# Tuning a nanobody against a bacterial OB-fold protein

The target is an OB-fold domain-containing protein from a Gammaproteobacteria bacterium: MNLKPSLITFILAACFSGNVLAQYTGPTTGQMHHLKEILEDSKDEQQVRIKGYLIEKTGDETYLFESDNHVISVEIEQEDFPRQEFNETHLIEITGEVDRDKGEQPEIEVDSITIVK

The starting binder is a nanobody of 124 residues: QVQLVESGGGLVQAGGSLTLSCVASGRTHLIKFMGWFRQAPGKEREFVAAINWSGGSTNYADSVKGRFTISRDDAKNTVYLQMNSLKPEETAVYYCAAQYLWVDPEPEKEYLYWGQGTQVTVSS

Predicted structure:
């Protein structure tokens, strides 16, 4: 398995300039996960990358994420949202880590969101 | 987002039977559990029954075991609650609820989508 570090190129600007973060959105090799496998077999703190939809906000920083007819609760801090607006109809790609407590359904702590289409 | 519409409530004599229906629409393919809750006047809403959408396993409150049956019709996206041997204390508004997550189906806080409720009145 060949893992390529996520190369996120940030053009960071002071808050008062309001610059937009730039990200590489092209192909990456061989690490896309499927939500069913994450729900069934993931380990705590496992890093994941999956495509799907944010279908509902459920709390202050919590949302439902749907992929391939499966749903998982995700935690997304406000600063991790892209500046471009999106909604439940937009396919997104998230990266993050699994938060799995024994006997509970796993959650994902989201690190990044990329709007795919 | 799932919309839920209950029907089948009404007035029934104690000892009688009634069937409630709940029709789901919207993103119904994501549902993992459907459940029934009820709220009697002046009381907190309480769990009645739930059904696992994929495996069909069921859970019941102790007070209704043996008298109530939850079932589903996948083709119609409908869940039913058959209530037999009804008691006056079962007078309540009955609510259908749905959730997408594999969590404990009894706590109401776990349910994200709720119907408007249907009134059941059991007269003595």
């Amino acid at each position: 398995m060949n893992l390529k570090p996520s190369l996120i190129t940030f053009i960071l600007a002071a808050c008062f300039s309001g610059n937009v973060l730039a990200q590489y959105t092209g192909p990456t090799t061989g690490q896309m996960h499927h939500l069913k496998e994450i729900l069934e077999d993931s380990k705590d703190e496992q890093q994941v990358r999956i495509k799907g939809y944010l279908i509902e906000k459920t709390g202050d920083e919590t949302y439902l994420f749907e992929s391939d007819n499966h749903v998982i609760s995700v935690e997304i801090e406000q600063e991790d949202f892209p500046r471009q607006e999106f909604n439940e109809t937009h396919l997104i790609e998230i990266t993050g880590e699994v938060d799995r407590d024994k006997g509970e359904q796993p959650e994902i702590e989201v690190d990044s969101i990329t709007i795919v289409k | 987002q799932v919309q839920l519409v209950e029907s089948g409530g009404g007035l029934v004599q104690a000892g009688g039977s009634l069937t409630l229906s709940c029709v789901a629409s919207g993103r119904t393919h994501l549902i993992k559990f459907m459940g029934w809750f009820r709220q009697a006047p002046g009381k907190e809403r309480e769990f009645v029954a739930a059904i696992n959408w994929s495996g069909g396993s069921t859970n019941y409150a102790d007070s209704v075991k043996g008298r109530f049956t939850i079932s589903r019709d996948d083709a119609k996206n409908t869940v039913y609650l058959q209530m037999n041997s009804l008691k006056p204390e079962e007078t309540a508004v009955y609510y259908c609820a749905a959730q997408y997550l594999w969590v404990d189906p009894e706590p109401e806080k776990e349910y994200l989508y709720w119907g408007q409720g249907t009134q059941v009145t059991v007269s003595s």

The site on the target takes in I55, E56, L64, E66 and H70 to S73 on strands, along with N69, E88 and G103 to Q105 in loops. Residues are numbered sequentially along each chain, not by an antibody scheme, and CDR1 and CDR3 are the nanobody's first and third recognition loops.

Every structure and binding outcome here is predicted by computation, not measured. Each trial makes one or more swaps in the working design, meaning the best so far, and is compared with it. At first this is the starting nanobody, which has no reliable predicted position on the target.

1. What happens when the binder's CDR3 takes on a pair of charges, L112D and Y113K? Computed binding goes down. A hydrophobic leucine becomes a short acid, and an aromatic tyrosine becomes a long, flexible base. Neither version is placed on the target with confidence, so there are no dependable contacts to explain the decline, and both swaps are dropped.

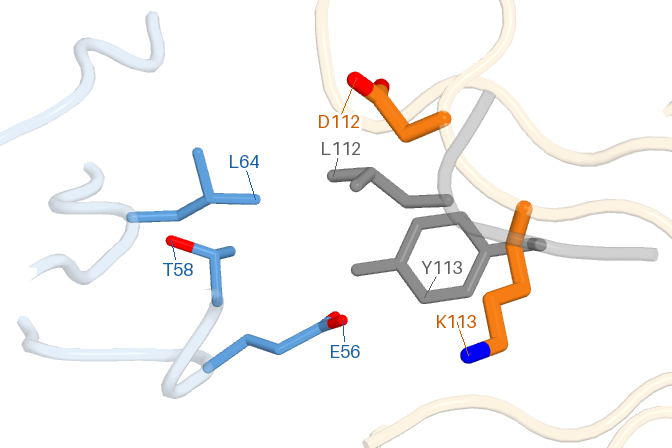
Binder swaps L112D and Y113K are shown with old side chains in gray, new ones in orange and target residues E56, T58 and L64 in blue. These views use one predicted model apiece and draw its polar contacts as dashes; a bond that most other predictions lack is treated as absent in the text.

2. How does the binder respond to R27N in CDR1 together with Y100E and L112I in CDR3? Its computed binding falls. The swaps remove a positive charge, replace a ring with an acid and move the branch point of a hydrophobic side chain. The nanobody still finds no settled position, so the cause is unclear, and the working design is unchanged.

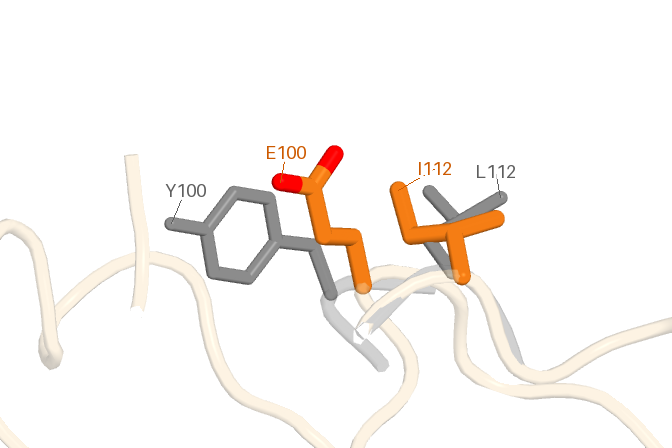
Binder swaps Y100E and L112I are shown with the two versions superimposed.

3. What if the binder gains a tyrosine in CDR1 and gives one up in CDR3, through L30Y and Y113E? This lowers computed binding. Position 30 becomes bulkier and position 113 becomes negative, but without a trustworthy complex before or after, neither change can be tied to a contact. The starting sequence stays in place.

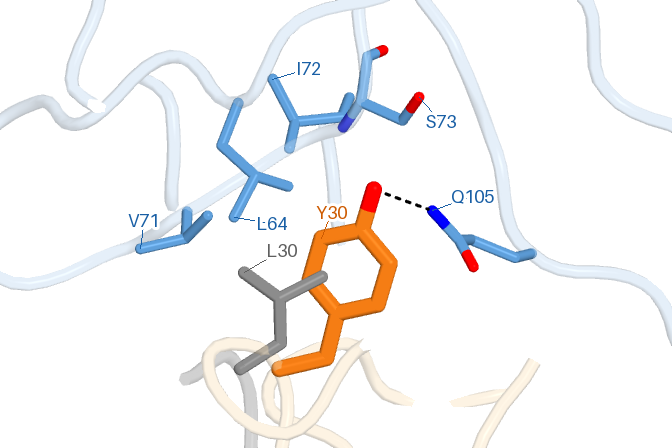
Binder swap L30Y is overlaid beside target residues L64, V71, I72, S73 and Q105.

4. What does the binder swap Y113R do alone? Computed binding drops, and the swap is discarded. The placement remains uncertain with either residue. Because this is a single change, it does suggest that tyrosine suits position 113 better than a positively charged arginine, although no contact shows why.

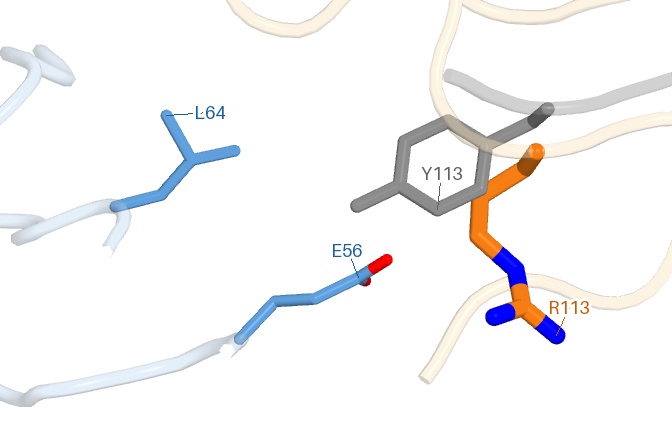
Binder swap Y113R appears with target residues E56 and L64.

5. What comes of putting two aromatic residues into the binder's CDR3, L101F and E110W? Computed binding goes up, and the nanobody now takes a well-defined position. Its F101 rests against the target's L64 and Q105, while its W110 lies against the target's E104 and Q105. Flat rings offer broad surfaces to a leucine and to the carbon stems of polar side chains. Removing the binder's glutamate may also ease repulsion from the target's E104. Either swap could be responsible, and both enter the working design.

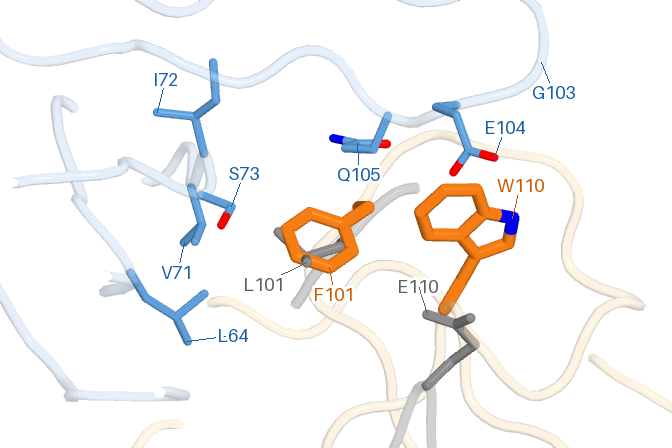
Binder swaps L101F and E110W are drawn with target residues L64, V71 to S73 and G103 to Q105.

6. How do L30A and L112K, which replace a leucine in each of the binder's CDR1 and CDR3, play out? Computed binding falls sharply, and the defined placement is lost. In the working design, L30 sits against the target's E66, N69 and V71, and L112 touches the target's L64. Alanine is probably too short to fill the first space, while lysine brings a charge toward a hydrophobic residue. The two effects cannot be separated here, and both leucines stay.

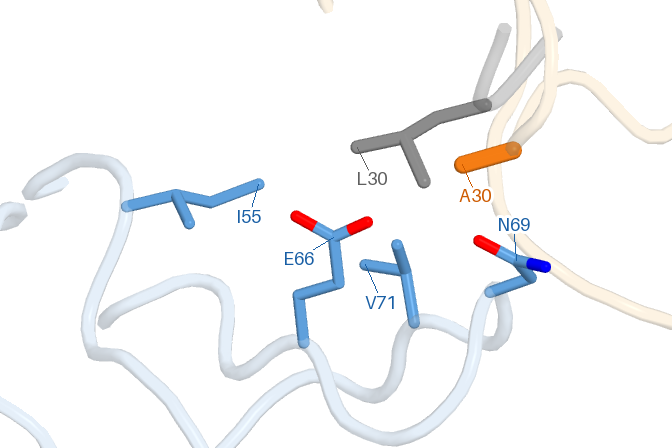
Binder swap L30A is shown near target residues I55, E66, N69 and V71.

7. What is the effect of removing a hydroxyl from the binder's CDR3 with Y100F? Computed binding holds about level. Tyrosine and phenylalanine both lie against the target's L64 and V71, which suggests that the ring makes the useful contact with this hydrophobic patch and the hydroxyl adds little. The working design keeps Y100.

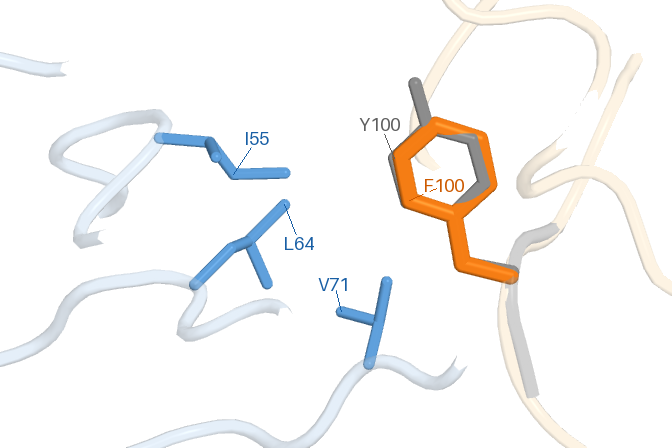
Binder swap Y100F appears beside target residues I55, L64 and V71.

8. Where do W102G and V103T, further along the binder's CDR3, take the design? Computed binding rises. The tryptophan only grazes the target's H70, and the glycine that replaces it makes no lasting contact, so little is given up. The binder's V103 leans on the target's Q105, whereas T103 forms a hydrogen bond with it. Threonine is close to valine in shape but carries a hydroxyl, a natural partner for glutamine. The gain may come from that bond, from the freedom glycine gives the loop, or from both, and the pair is carried forward.

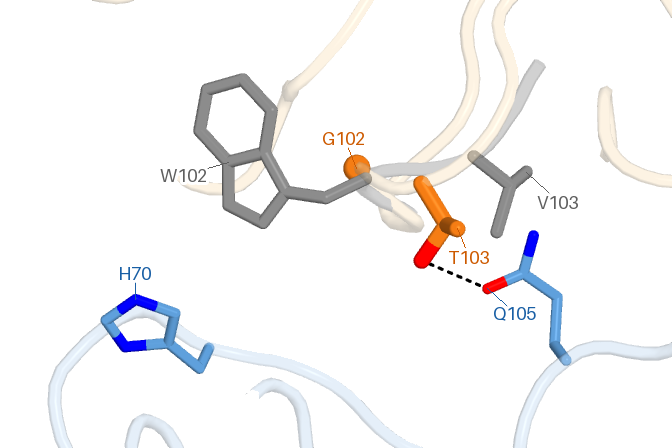
Binder swaps W102G and V103T are shown with target residues H70 and Q105.

9. What follows from a polar residue in CDR1 and a larger ring in CDR3, the binder swaps L30Q and F101W? Computed binding goes down a long way, leaving no dependable complex. Beforehand, L30 touches the target's E66, N69 and V71, and F101 nestles among the target's L64, V71, I72 and Q105. Glutamine may be too polar to stand in for the leucine, and tryptophan may be too large for the phenylalanine's space. Either could account for the loss, and neither is kept.

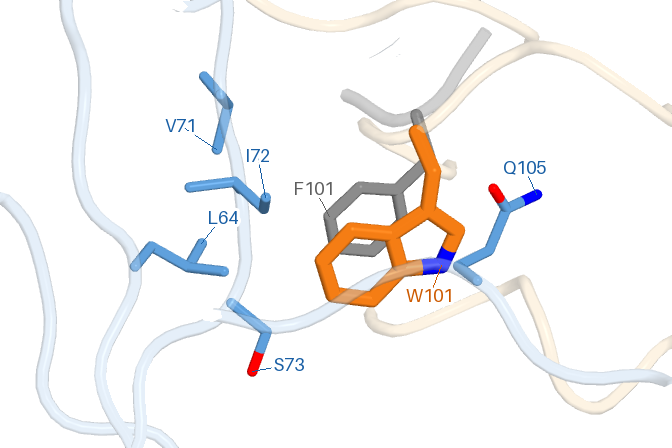
Binder swap F101W is drawn among target residues L64, V71, I72, S73 and Q105.

10. How does the binder fare with F101M and D104G in CDR3? There is little change in computed binding. Methionine keeps the contacts with the target's I72 and Q105, gives up L64 and V71, and reaches the target's P106. The binder's D104 only brushes Q105, and G104 has no steady partner. Elsewhere, the binder's T103 now packs against Q105, and its K109 hydrogen-bonds to the backbone of the target's G103. Gains and losses appear to balance, suggesting that a flexible hydrophobic side chain can serve at 101 in this setting. The working design retains F101 and D104.

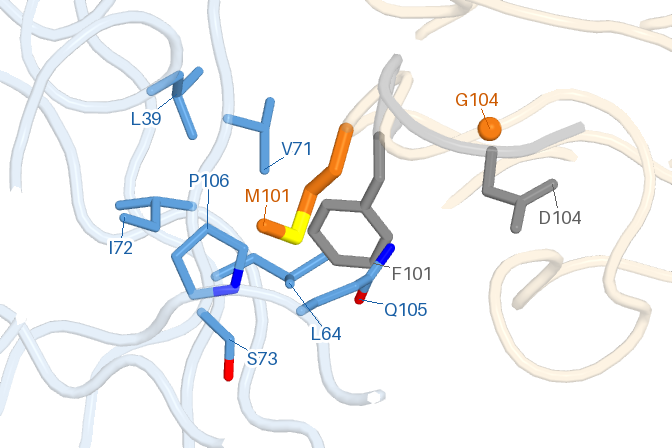
Binder swaps F101M and D104G appear with target residues including L64, V71, I72, Q105 and P106.

11. What happens when the binder combines L30T, Y100E and F101W? A steep drop in computed binding follows, and the nanobody can no longer be placed reliably. All three original residues touch the target's V71, and Y100 and F101 also cover its L64. Threonine shortens the reach of position 30, glutamate brings a charge to a hydrophobic patch, and tryptophan again adds bulk at 101. Each is a plausible cause, but none is tested alone, and all are set aside.

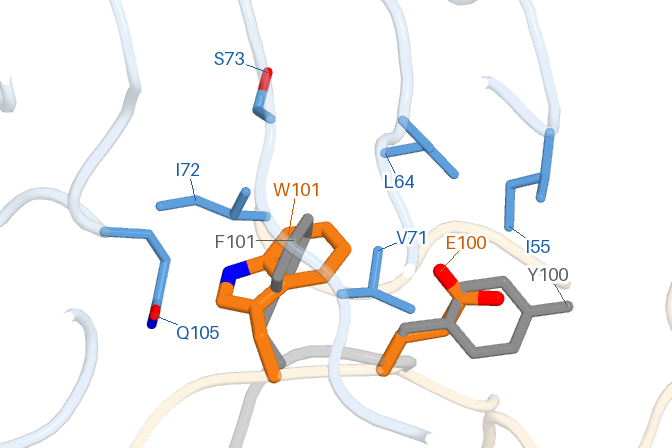
Binder swaps Y100E and F101W are overlaid near target residues I55, L64, V71, I72, S73 and Q105.

12. What about two glycines in the binder's CDR3, F101G and D104G? Computed binding goes far down, with no settled position for the variant. Glycine has no side chain to replace the ring that meets the target's L64, V71, I72 and Q105, whereas D104 has only its faint touch on Q105 to lose. Trial 10 also contains D104G and holds level with methionine at 101, so the difference points to G101, probably through lost packing or a looser loop. The working design stays as it is.

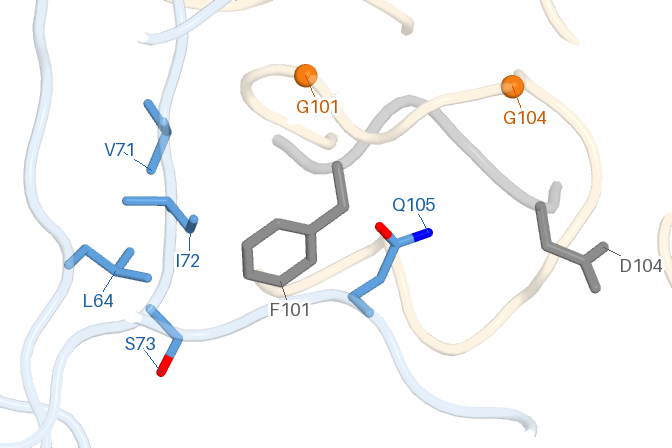
Binder swaps F101G and D104G are shown with target residues L64, V71, I72, S73 and Q105.

13. What does Q99T do near the beginning of the binder's CDR3? It raises computed binding. Neither glutamine nor threonine keeps a steady contact with the target, and the binder's L112 even loses its contact with the target's L64, so the contacts do not explain the gain. A shorter, branched residue might help shape the loop that presents the neighbouring rings, but that is conjecture. T99 joins the working design.

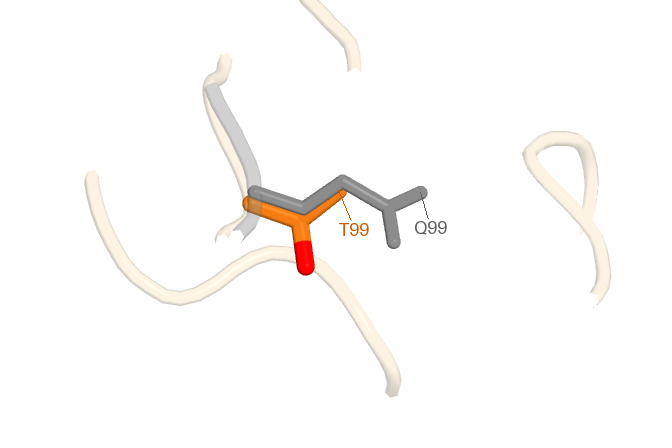
Binder swap Q99T is shown in close-up.

14. With T99 next door, how does the binder take Y100F? Computed binding is again about the same. Either ring covers the target's L64 and V71, as in trial 7, so the hydroxyl seems to matter little in this altered loop too. Y100 remains.

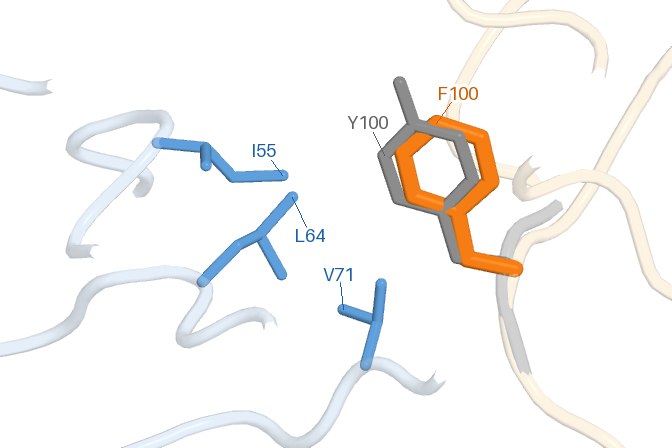
Binder swap Y100F is drawn with target residues I55, L64 and V71.

15. And what if Y100F comes with D104N and P107V in the binder's CDR3? Computed binding goes up. F100 keeps the tyrosine's contacts with the target's L64 and V71. N104 lightly touches the target's G103 as well as Q105, and neither proline nor valine at 107 holds a contact. Elsewhere, the binder's Q1 gains a hydrogen bond to the backbone of the target's I55, and the backbone of the binder's T103 gains one to Q105. Since Y100F alone is neutral, the gain probably involves one or both of the other swaps. Asparagine removes a negative charge near the target's E104, and replacing proline may let the loop settle differently. All three are kept.

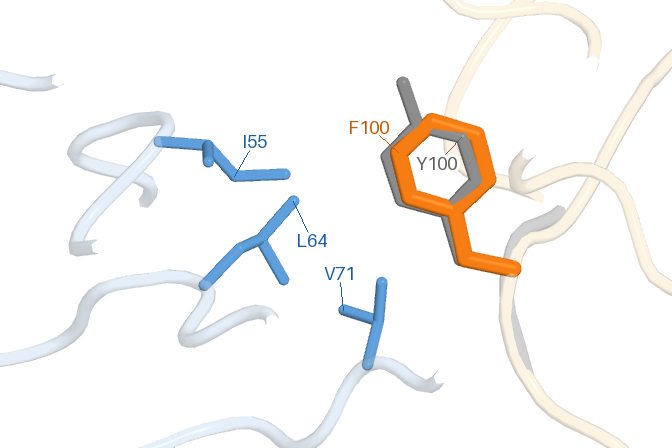
Binder swap Y100F, one of this trial's changes, appears with target residues I55, L64 and V71.

The best design overall comes from trial 15 and carries Q99T, Y100F, L101F, W102G, V103T, D104N, P107V and E110W, all in CDR3. Its computed binding is far above that of the start, and its interface is predicted with confidence.

Its sequence is: QVQLVESGGGLVQAGGSLTLSCVASGRTHLIKFMGWFRQAPGKEREFVAAINWSGGSTNYADSVKGRFTISRDDAKNTVYLQMNSLKPEETAVYYCAATFFGTNPEVEKWYLYWGQGTQVTVSS

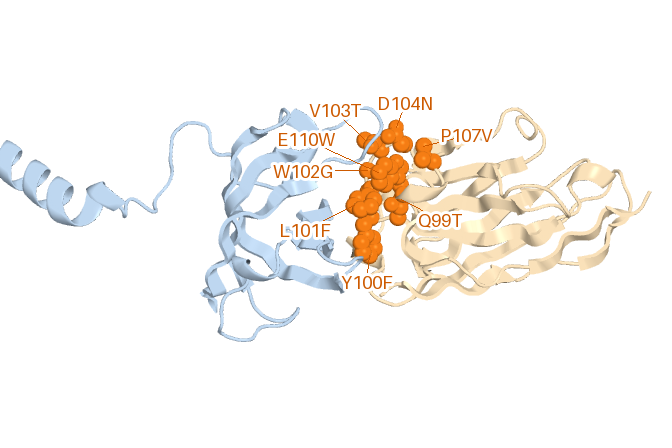
The whole final complex is shown with the target in pale blue, the binder in pale orange and the side chains that differ from the start as orange spheres.

What, then, does this target want from a binder? The predictions favor hydrophobic cover for its strand residues L64, V71 and I72. The binder supplies this with leucine at 30, a phenylalanine or tyrosine ring at 100 and phenylalanine at 101, where methionine is tolerated alongside D104G. At the target's E104 and Q105, the favored design offers a small hydrogen-bonding residue in T103, a broad ring in W110 and a positive charge in K109, which forms a salt bridge with E104.

Around that core, the binder's Q1 and R27 meet the target's I55, its Y113 packs against and hydrogen-bonds to the target's E56, and its K32 bonds to the backbone of the target's N69. The predictions also favor threonine over glutamine at binder position 99, even without a direct contact. They disfavor glycine at 101 and, in the starting design, arginine at 113. Replacing L30, putting glutamate at 100, enlarging 101 to tryptophan or placing a charge at 112 also accompanies lower computed binding, though those warnings rest only on swaps made in combination.